User: A lone tryptophan sits on a strand at the binding site of this target, an HPr-rel-A system PqqD family peptide chaperone from Zoogloeaceae. The binder is a nanobody, numbered sequentially along its chain.

Target sequence: MNGPSAPQPHLLEAVWEDGAALYDRRSGDTHLLDTFTLAVLHAARAVGADPAAIHARLADSGNPQEYELSRIESALDQLMAAHLL

Starting nanobody: QVQLVETGGGLVQAGGSLRLSCVASGGTSRIVIMGWFRQAPGKERDFVAGIFLKIGETYYQDSVKGRFTISRDNAKNTVYLQMNSLKPEDTAVYYCKATLRGRGSLVKGEDVWGRGTLVTVSS

In silico complex, binder last:
């Protein structure tokens, strides 16, 4: 299901100018994300883990050529593998 | 390279206070987050509090909110955990953790742990 996802209260998020950290209270793991991957995570939470929908959302808010579909797909794969989506 | 030394543990009666310190040394510019975890006998190690060193943003486990305060002194490479209104269920070994900056689009942070300091809260 690629719709908007429910909040994940076990994840604590801290954002800085060149990235973010997500701490998972269940596993004790900390995940460090660059700004692009963080943008994909937030878009996926809003519109679902659908590359085309995420691309449309990110293109409207910034530089469209910066957000290639293949980069979004790669970031989604990484986020899903880390259980952050 | 990064090393963490905790101090400040001890025996205290319920309702009392303690302040833990964690001094970081070696390669400290790589540290993005410091925090405290605790492990009670027979239990898993559990998150207590964390702080993002650059911006000072803090996070707490619900059971300690309002009683515990994490703070930092960046000049001394030290974080503190002020523990007030202590309860017997706060009895645990308290560990300092530092998470180091990594490279990549999504990476697991490298964690460094201290040796721990024992806090015992008697009724």
């Amino acid at each position: 299901m690629n719709g908007p996802s429910a909040p994940q209260p076990h994840l604590l998020e801290a954002v800085w100018e060149d990235g973010a950290a997500l701490y998972d209270r269940r596993s004790g793991d900390t995940h460090l994300l660059d700004t692009f991957t963080l943008a994909v995570l937030h878009a996926a939470r809003a519109v679902g883990a659908d590359p085309a929908a995420i691309h449309a959302r990110l293109a409207d808010s910034g530089n469209p050529q910066e957000y290639e579909l293949s980069r979004i797909e790669s970031a989604l794969d990484q986020l899903m593998a880390a259980h952050l989506l | 390279q990064v090393q963490l030394v905790e101090t400040g543990g001890g025996l205290v009666q319920a309702g009392g206070s303690l302040r833990l310190s964690c001094v970081a040394s070696g390669g400290t510019s790589r540290i993005v987050i410091m925090g405290w975890f605790r492990q009670a006998p027979g239990k898993e190690r559990d998150f207590v509090a964390g702080i993002f060193l650059k911006i000072g943003e803090t996070y707490y486990q619900d059971s300690v909110k309002g009683r515990f305060t994490i703070s930092r002194d960046n000049a001394k490479n030290t974080v503190y955990l002020q523990m007030n209104s202590l309860k017997p269920e706060d009895t645990a070994v308290y560990y300092c953790k530092a998470t180091l900056r990594g490279r990549g689009s999504l990476v697991k942070g490298e964690d460094v742990w201290g040796r721990g300091t024992l806090v015992t809260v008697s009724s």

How do they meet?

Reply: All structures and binding outcomes here are computed rather than measured. The binder's CDR2 lies against that tryptophan, Trp16, and nearby strand residues. CDR3 pairs backbone to backbone with target Thr30, Leu32 and Asp34, and reaches the adjoining helices.

User: The first candidate changes binder glutamate 57 to leucine and serine 105 to threonine. Glu57 in CDR2 grazes target Glu13 and Ala14, while Ser105 in CDR3 hydrogen-bonds to target Asp34, Thr37 and Gln78. What happens?

Reply: Predicted affinity decreases, and the starting design stays. No reliable pose emerges, and either swap could be responsible.

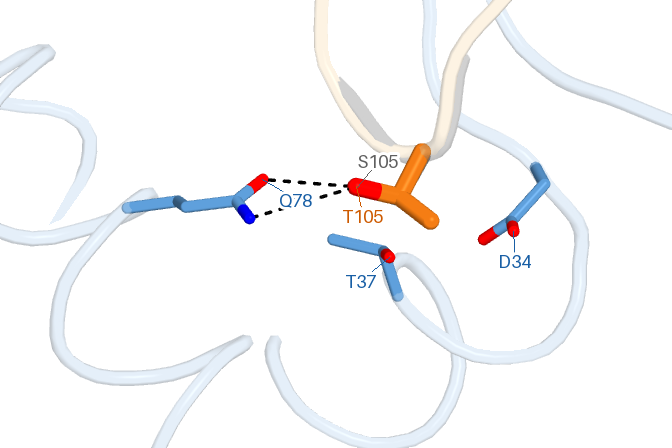
Serine 105 to threonine near target Asp34, Thr37 and Gln78, with the old side chain gray, the new one orange and target residues blue. Throughout, dashed lines are the polar contacts of just the one model drawn; the text goes by what most predictions agree on, which may be fewer bonds.

User: What about glycine 102 to methionine with serine 105 to methionine? Gly102, also in CDR3, just brushes target Leu32.

Reply: The pair is computed to be favorable and becomes the current lead. Met102 still only brushes Leu32. Met105 keeps the backbone bonds to target Asp34 and Thr37, and trades the Gln78 hydrogen bond for packing against Thr37, Ala75 and Gln78. Binder Phe37 loses target Tyr23. The added helix packing may help, though neither swap is isolated.

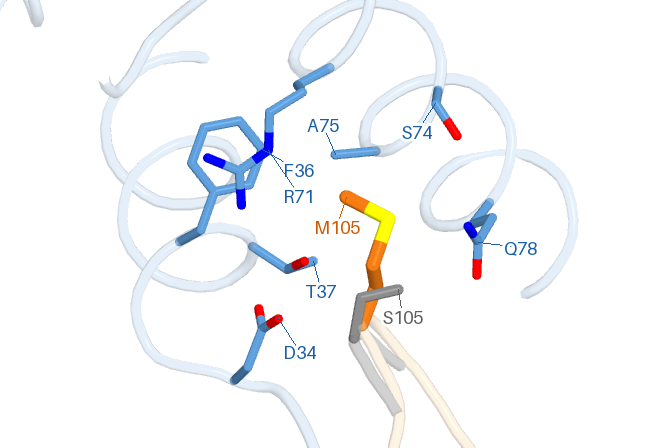
Serine 105 to methionine beside target Thr37, Ala75 and Gln78.

User: Next come tyrosine 59 to phenylalanine and methionine 105 to proline. Tyr59 in CDR2 rests on target Leu12 and Tyr23, and Met105 has that helix packing.

Reply: Predicted affinity increases, so both carry forward. Phe59 keeps the same partners. Pro105 gives up the packing but retains the backbone bonds. Its ring may hold the loop in a suitable shape, but the gain could come from either swap.

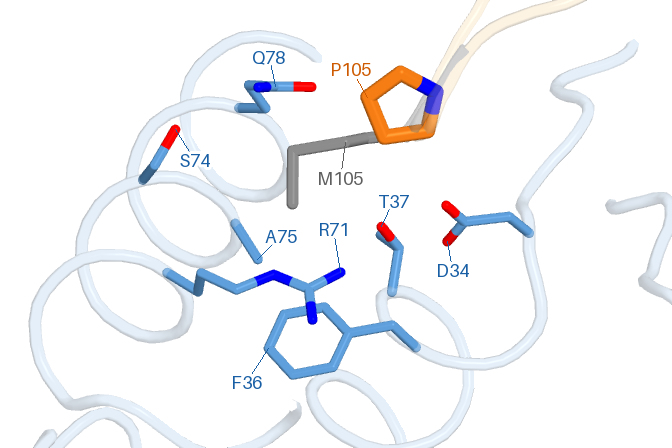
Methionine 105 to proline near target Asp34, Thr37 and Gln78.

User: And proline 105 to glycine with valine 107 to serine? Pro105 has those backbone bonds, and Val107 in CDR3 both pairs with and packs against target Leu32.

Reply: This is predicted to be strongly deleterious, leaving the current lead in place. There is no dependable pose to inspect. A looser loop and a lost hydrophobic contact are both plausible causes.

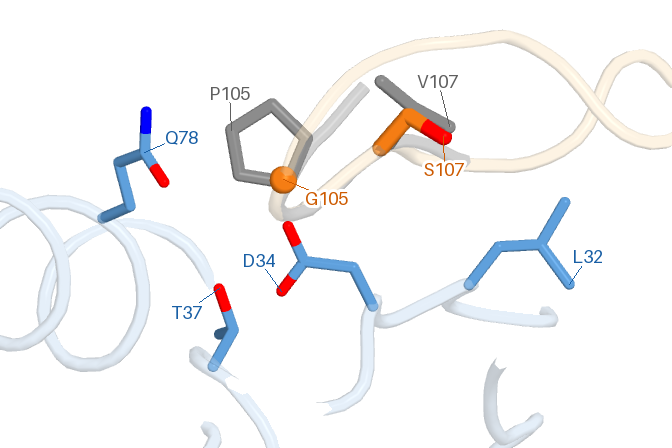
Proline 105 to glycine and valine 107 to serine, with target Leu32, Asp34 and Thr37.

User: Suppose proline 105 to glycine comes alone, at the residue bonded to target Asp34 and Thr37?

Reply: Predicted affinity again decreases sharply, with no trustworthy pose, so proline stays. Glycine can form the same backbone bonds, but its flexibility probably makes that conformation costlier to hold.

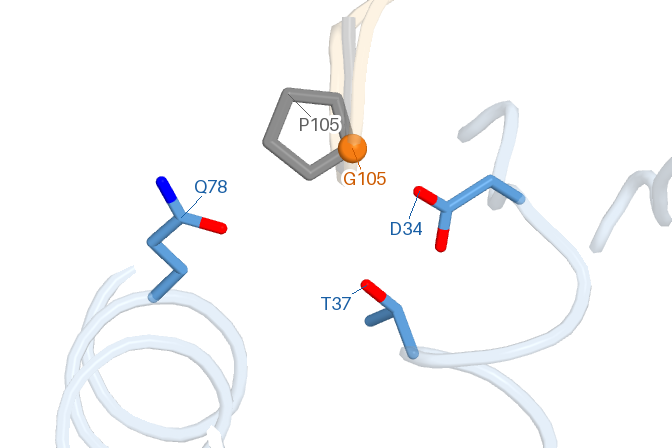
Proline 105 to glycine near target Asp34, Thr37 and Gln78.

User: How does valine 107 to leucine fare, where the valine lies along target Leu32?

Reply: It is computed to be highly unfavorable and is dropped. The complex has no reliable pose. Valine branches close to the backbone, which favors strand geometry, so hydrophobicity alone may be insufficient here.

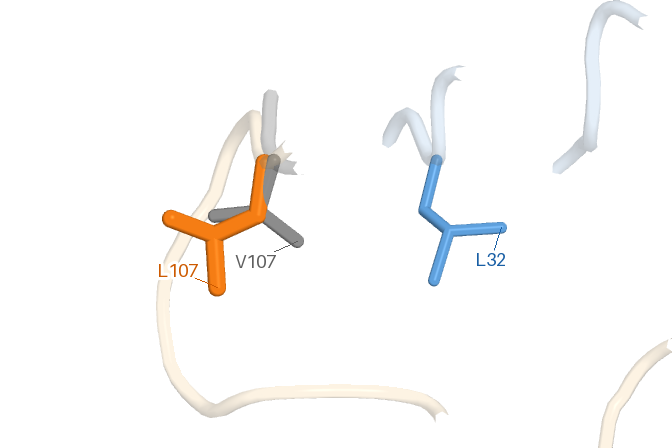
Valine 107 to leucine beside target Leu32.

User: What of leucine 100 to proline? This CDR3 leucine only skims target Leu32.

Reply: The swap is predicted to be beneficial and joins the current lead. Pro100 also skims Leu32, but binder Phe52 now reaches target Tyr23, and binder Arg101 forms a salt bridge with target Asp18. The proline may act indirectly, by shaping the loop.

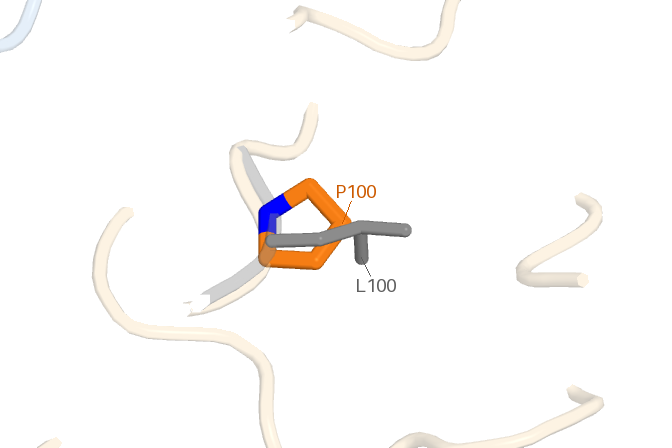
Leucine 100 to proline, with no target residue near enough to be drawn.

User: Then proline 105 to isoleucine, again where the backbone bonds to target Asp34 and Thr37?

Reply: Predicted affinity decreases steeply, and the candidate is set aside without a credible pose. Isoleucine, like the earlier threonine, branches at its first side-chain carbon and may crowd the backbone here.

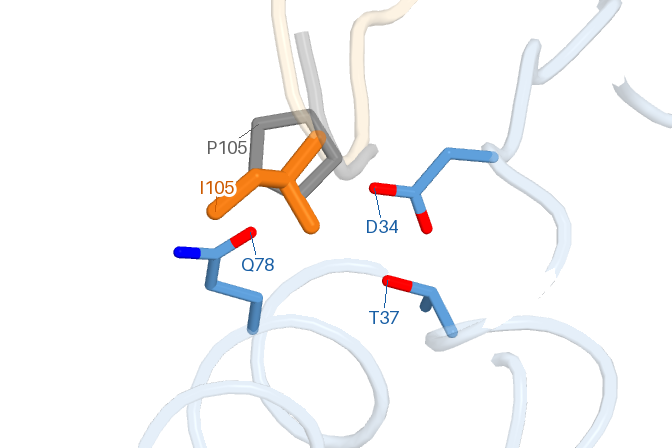
Proline 105 to isoleucine near target Asp34, Thr37 and Gln78.

User: What does arginine 101 to serine do? The arginine makes that salt bridge with target Asp18.

Reply: Predicted affinity increases, making this the current lead. Ser101 loses the bridge and only grazes target Leu32, so the contacts don't explain the gain. Exposed salt bridges often contribute little, because water competes for both charges.

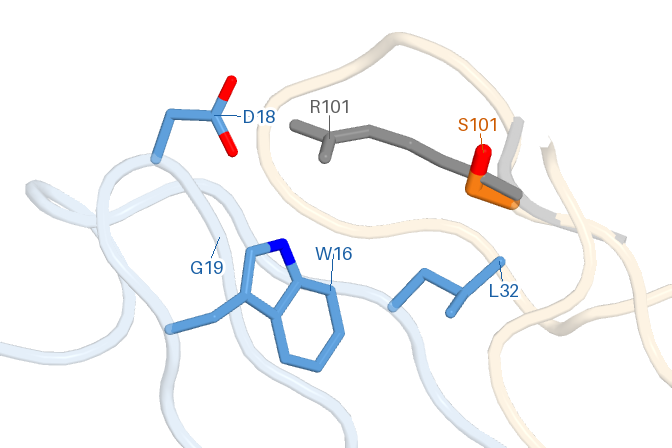
Arginine 101 to serine, with target Trp16, Asp18 and Leu32.

User: In CDR2, how about phenylalanine 52 to threonine? The ring covers target Leu12, Ala14 and Tyr23.

Reply: That is computed to be very unfavorable, and Phe52 remains. Thr52 makes only glancing contact with target Ala14 and Trp16. Its neighbors rearrange: binder Ile55 shifts from Ala14 to Trp16, Phe47 and Phe59 gain contacts, and Ile33 and Lys54 lose theirs. A small polar residue apparently cannot replace the ring on this hydrophobic face.

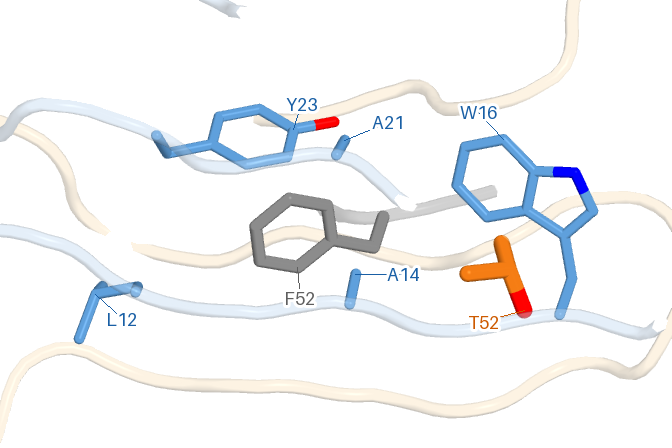
Phenylalanine 52 to threonine among target Leu12, Ala14, Trp16 and Tyr23.

User: And phenylalanine 59 to leucine, where the ring rests on target Leu12 and Tyr23?

Reply: A large decrease in predicted affinity rules it out. Leu59 touches the same residues, so the contacts leave this unexplained. A flat aromatic ring may fit against Tyr23 better.

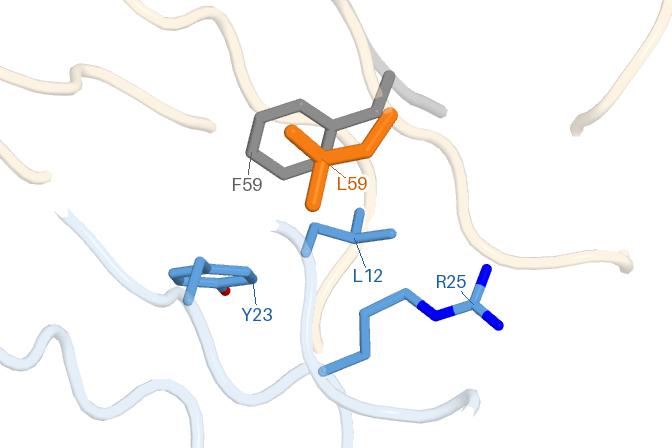
Phenylalanine 59 to leucine beside target Leu12 and Tyr23.

User: Another candidate pairs isoleucine 55 to glutamate with proline 105 to glutamine. Ile55 in CDR2 contacts target Ala14, and Pro105 bonds to target Asp34 and Thr37.

Reply: The combination is predicted to be deleterious and is not kept. Glu55 still touches Ala14. Gln105 keeps the backbone bonds, packs against target Thr37, Ala75 and Gln78, and hydrogen-bonds to Gln78, while binder Phe52 loses target Tyr23. The cost could lie in placing a charge by Ala14 or in losing proline's rigidity.

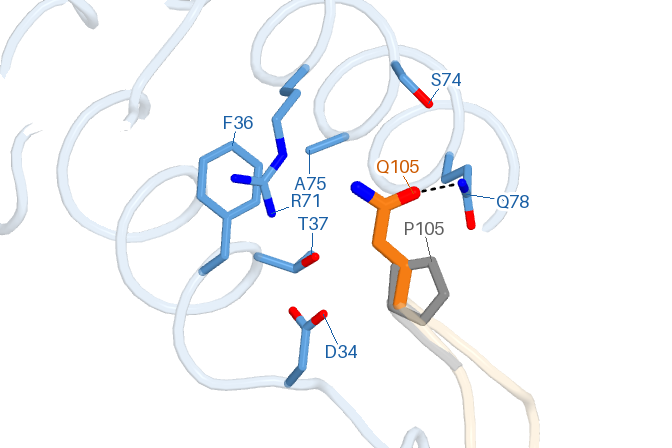
Proline 105 to glutamine beside target Thr37, Ala75 and Gln78.

User: What about proline 105 to glycine with valine 107 to glutamate? In the current lead, Pro105 holds its usual bonds and Val107 pairs with the backbone of target Leu32.

Reply: Predicted affinity decreases greatly, so neither is adopted. Glu107 keeps the pairing and packs on Leu32, but Gly105 loses the bond to target Thr37. Binder Leu106 slips off target Leu84 and Met102 off Leu32, despite new contacts for binder Val32 and Phe52. The loop seems less well seated, though glutamate's share is unclear.

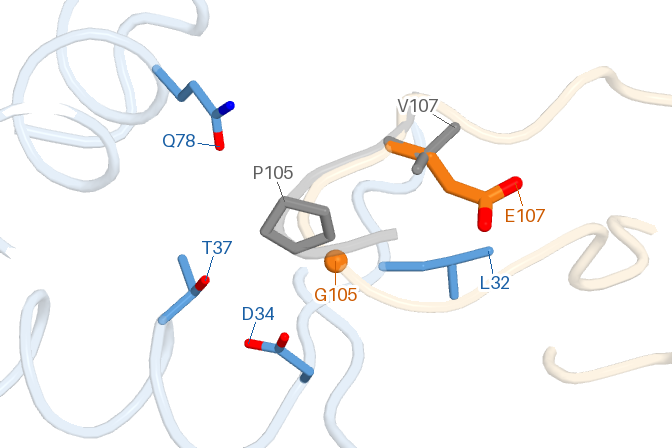
Proline 105 to glycine and valine 107 to glutamate, with target Leu32, Asp34 and Thr37.

User: Further along CDR3, glycine 109 pairs with the backbone of target Thr30. What follows from glycine 109 to tyrosine?

Reply: It is computed to be strongly unfavorable and is discarded, with no reliable pose. The ring may lack room, or the backbone may need angles that glycine adopts most easily.

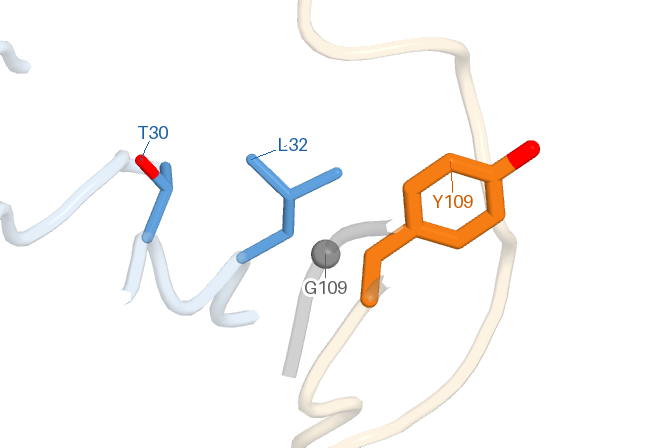
Glycine 109 to tyrosine near target Thr30 and Leu32.

User: And phenylalanine 59 to asparagine, at the ring touching target Leu12 and Tyr23?

Reply: The swap is predicted to be severely deleterious, so Phe59 stays. Asn59 keeps Leu12 but loses Tyr23, which binder Phe37 now touches. Taken with the leucine result, this suggests the position needs an aromatic ring.

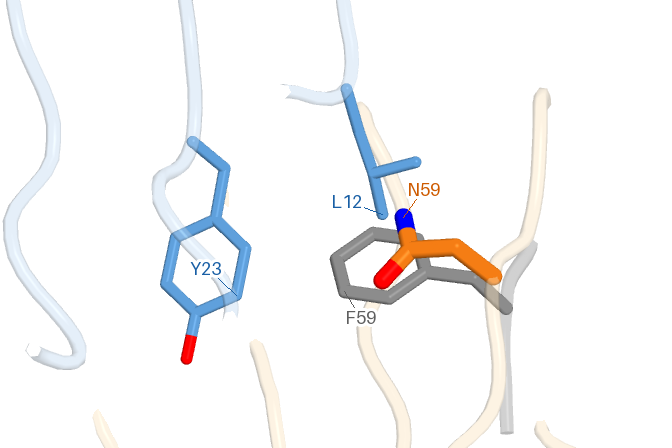
Phenylalanine 59 to asparagine beside target Leu12 and Tyr23.

User: How do proline 105 to glycine and valine 107 to serine behave now that the current lead has Pro100 and Ser101? The old residues bond to target Asp34, Thr37 and Leu32.

Reply: Predicted affinity decreases markedly here too, and the current lead holds. This time there is a pose: Ser107 still pairs with Leu32, Gly105 bonds to Asp34 but loses Thr37, and binder Lys108 gains target His31. Glycine's flexibility may again be the cause, so serine's effect remains uncertain.

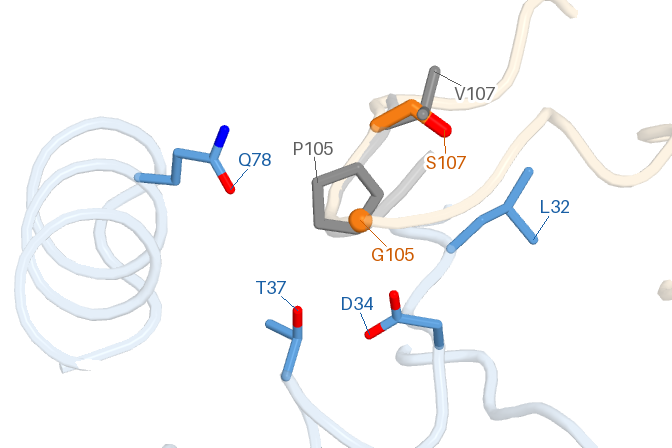
Proline 105 to glycine and valine 107 to serine, with target Leu32, Asp34 and Thr37.

User: What about leucine 106 to tryptophan? This CDR3 leucine nestles among target Leu33, Gln78, Leu79 and Leu84.

Reply: That is computed to be highly unfavorable, and leucine is retained. No convincing pose appears. The double ring is probably too bulky for this pocket between strand and helix.

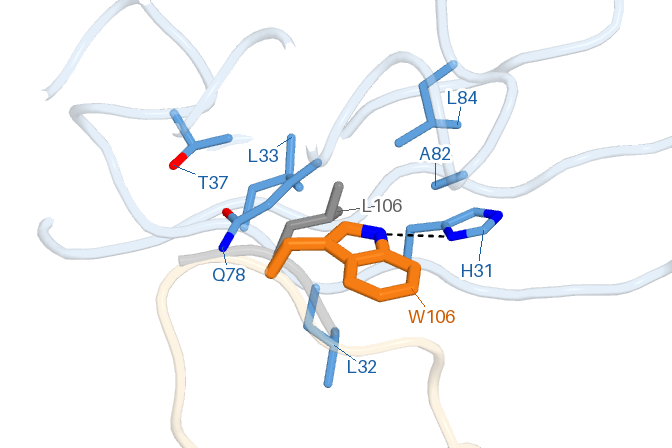
Leucine 106 to tryptophan among target Leu33, Gln78 and Leu84.

User: And leucine 106 to tyrosine, in that same pocket?

Reply: Predicted affinity decreases, though less severely, and the current lead stands. Tyr106 keeps target Leu33, Gln78 and Leu84, adds His31 and Ala82, and hydrogen-bonds to His31. It loses Leu79, however, and binder Ile33 loses target Thr30. The ring seems to fit less snugly than leucine.

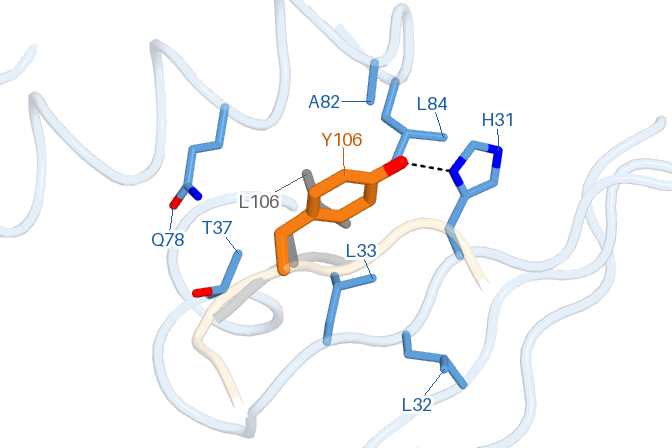
Leucine 106 to tyrosine among target His31, Leu33, Ala82 and Leu84.

User: Which design comes out best overall?

Reply: The one reached with arginine 101 to serine. It differs from the start at Phe59, Pro100, Ser101, Met102 and Pro105, with much higher predicted affinity and a confidently modelled interface.

Final nanobody: QVQLVETGGGLVQAGGSLRLSCVASGGTSRIVIMGWFRQAPGKERDFVAGIFLKIGETFYQDSVKGRFTISRDNAKNTVYLQMNSLKPEDTAVYYCKATPSMRGPLVKGEDVWGRGTLVTVSS

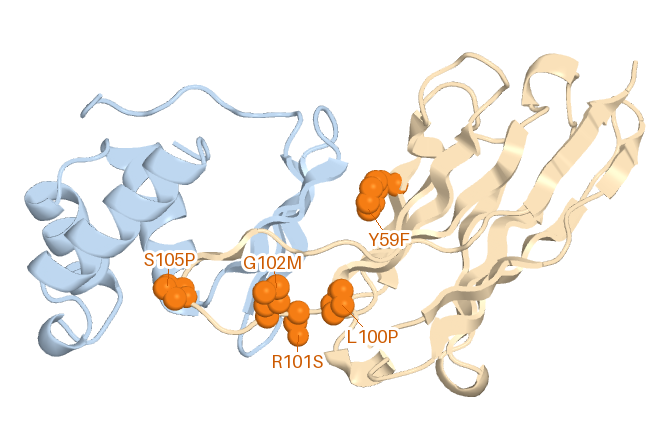
The whole final complex, with the target pale blue, the binder pale orange and side chains that differ from the start as orange spheres.

User: So what does this target want from a binder?

Reply: The predictions favor a CDR3 that pairs with the target's strand, using Pro105 against Asp34 and Thr37, Val107 against Leu32 and Gly109 against Thr30. Binder Leu106 fills the pocket formed by target Leu33, Gln78, Leu79 and Leu84. Binder Lys108 keeps a salt bridge to target Asp29, though no swap tests it. Proline at binder position 100 and serine at 101 are favored despite little direct contact.

On the hydrophobic face around target Leu12, Ala14 and Tyr23, the predictions favor aromatic rings at binder positions 52 and 59. They disfavor smaller replacements for those rings, glycine or isoleucine at 105, leucine at 107, and bulky aromatics at 106 or 109.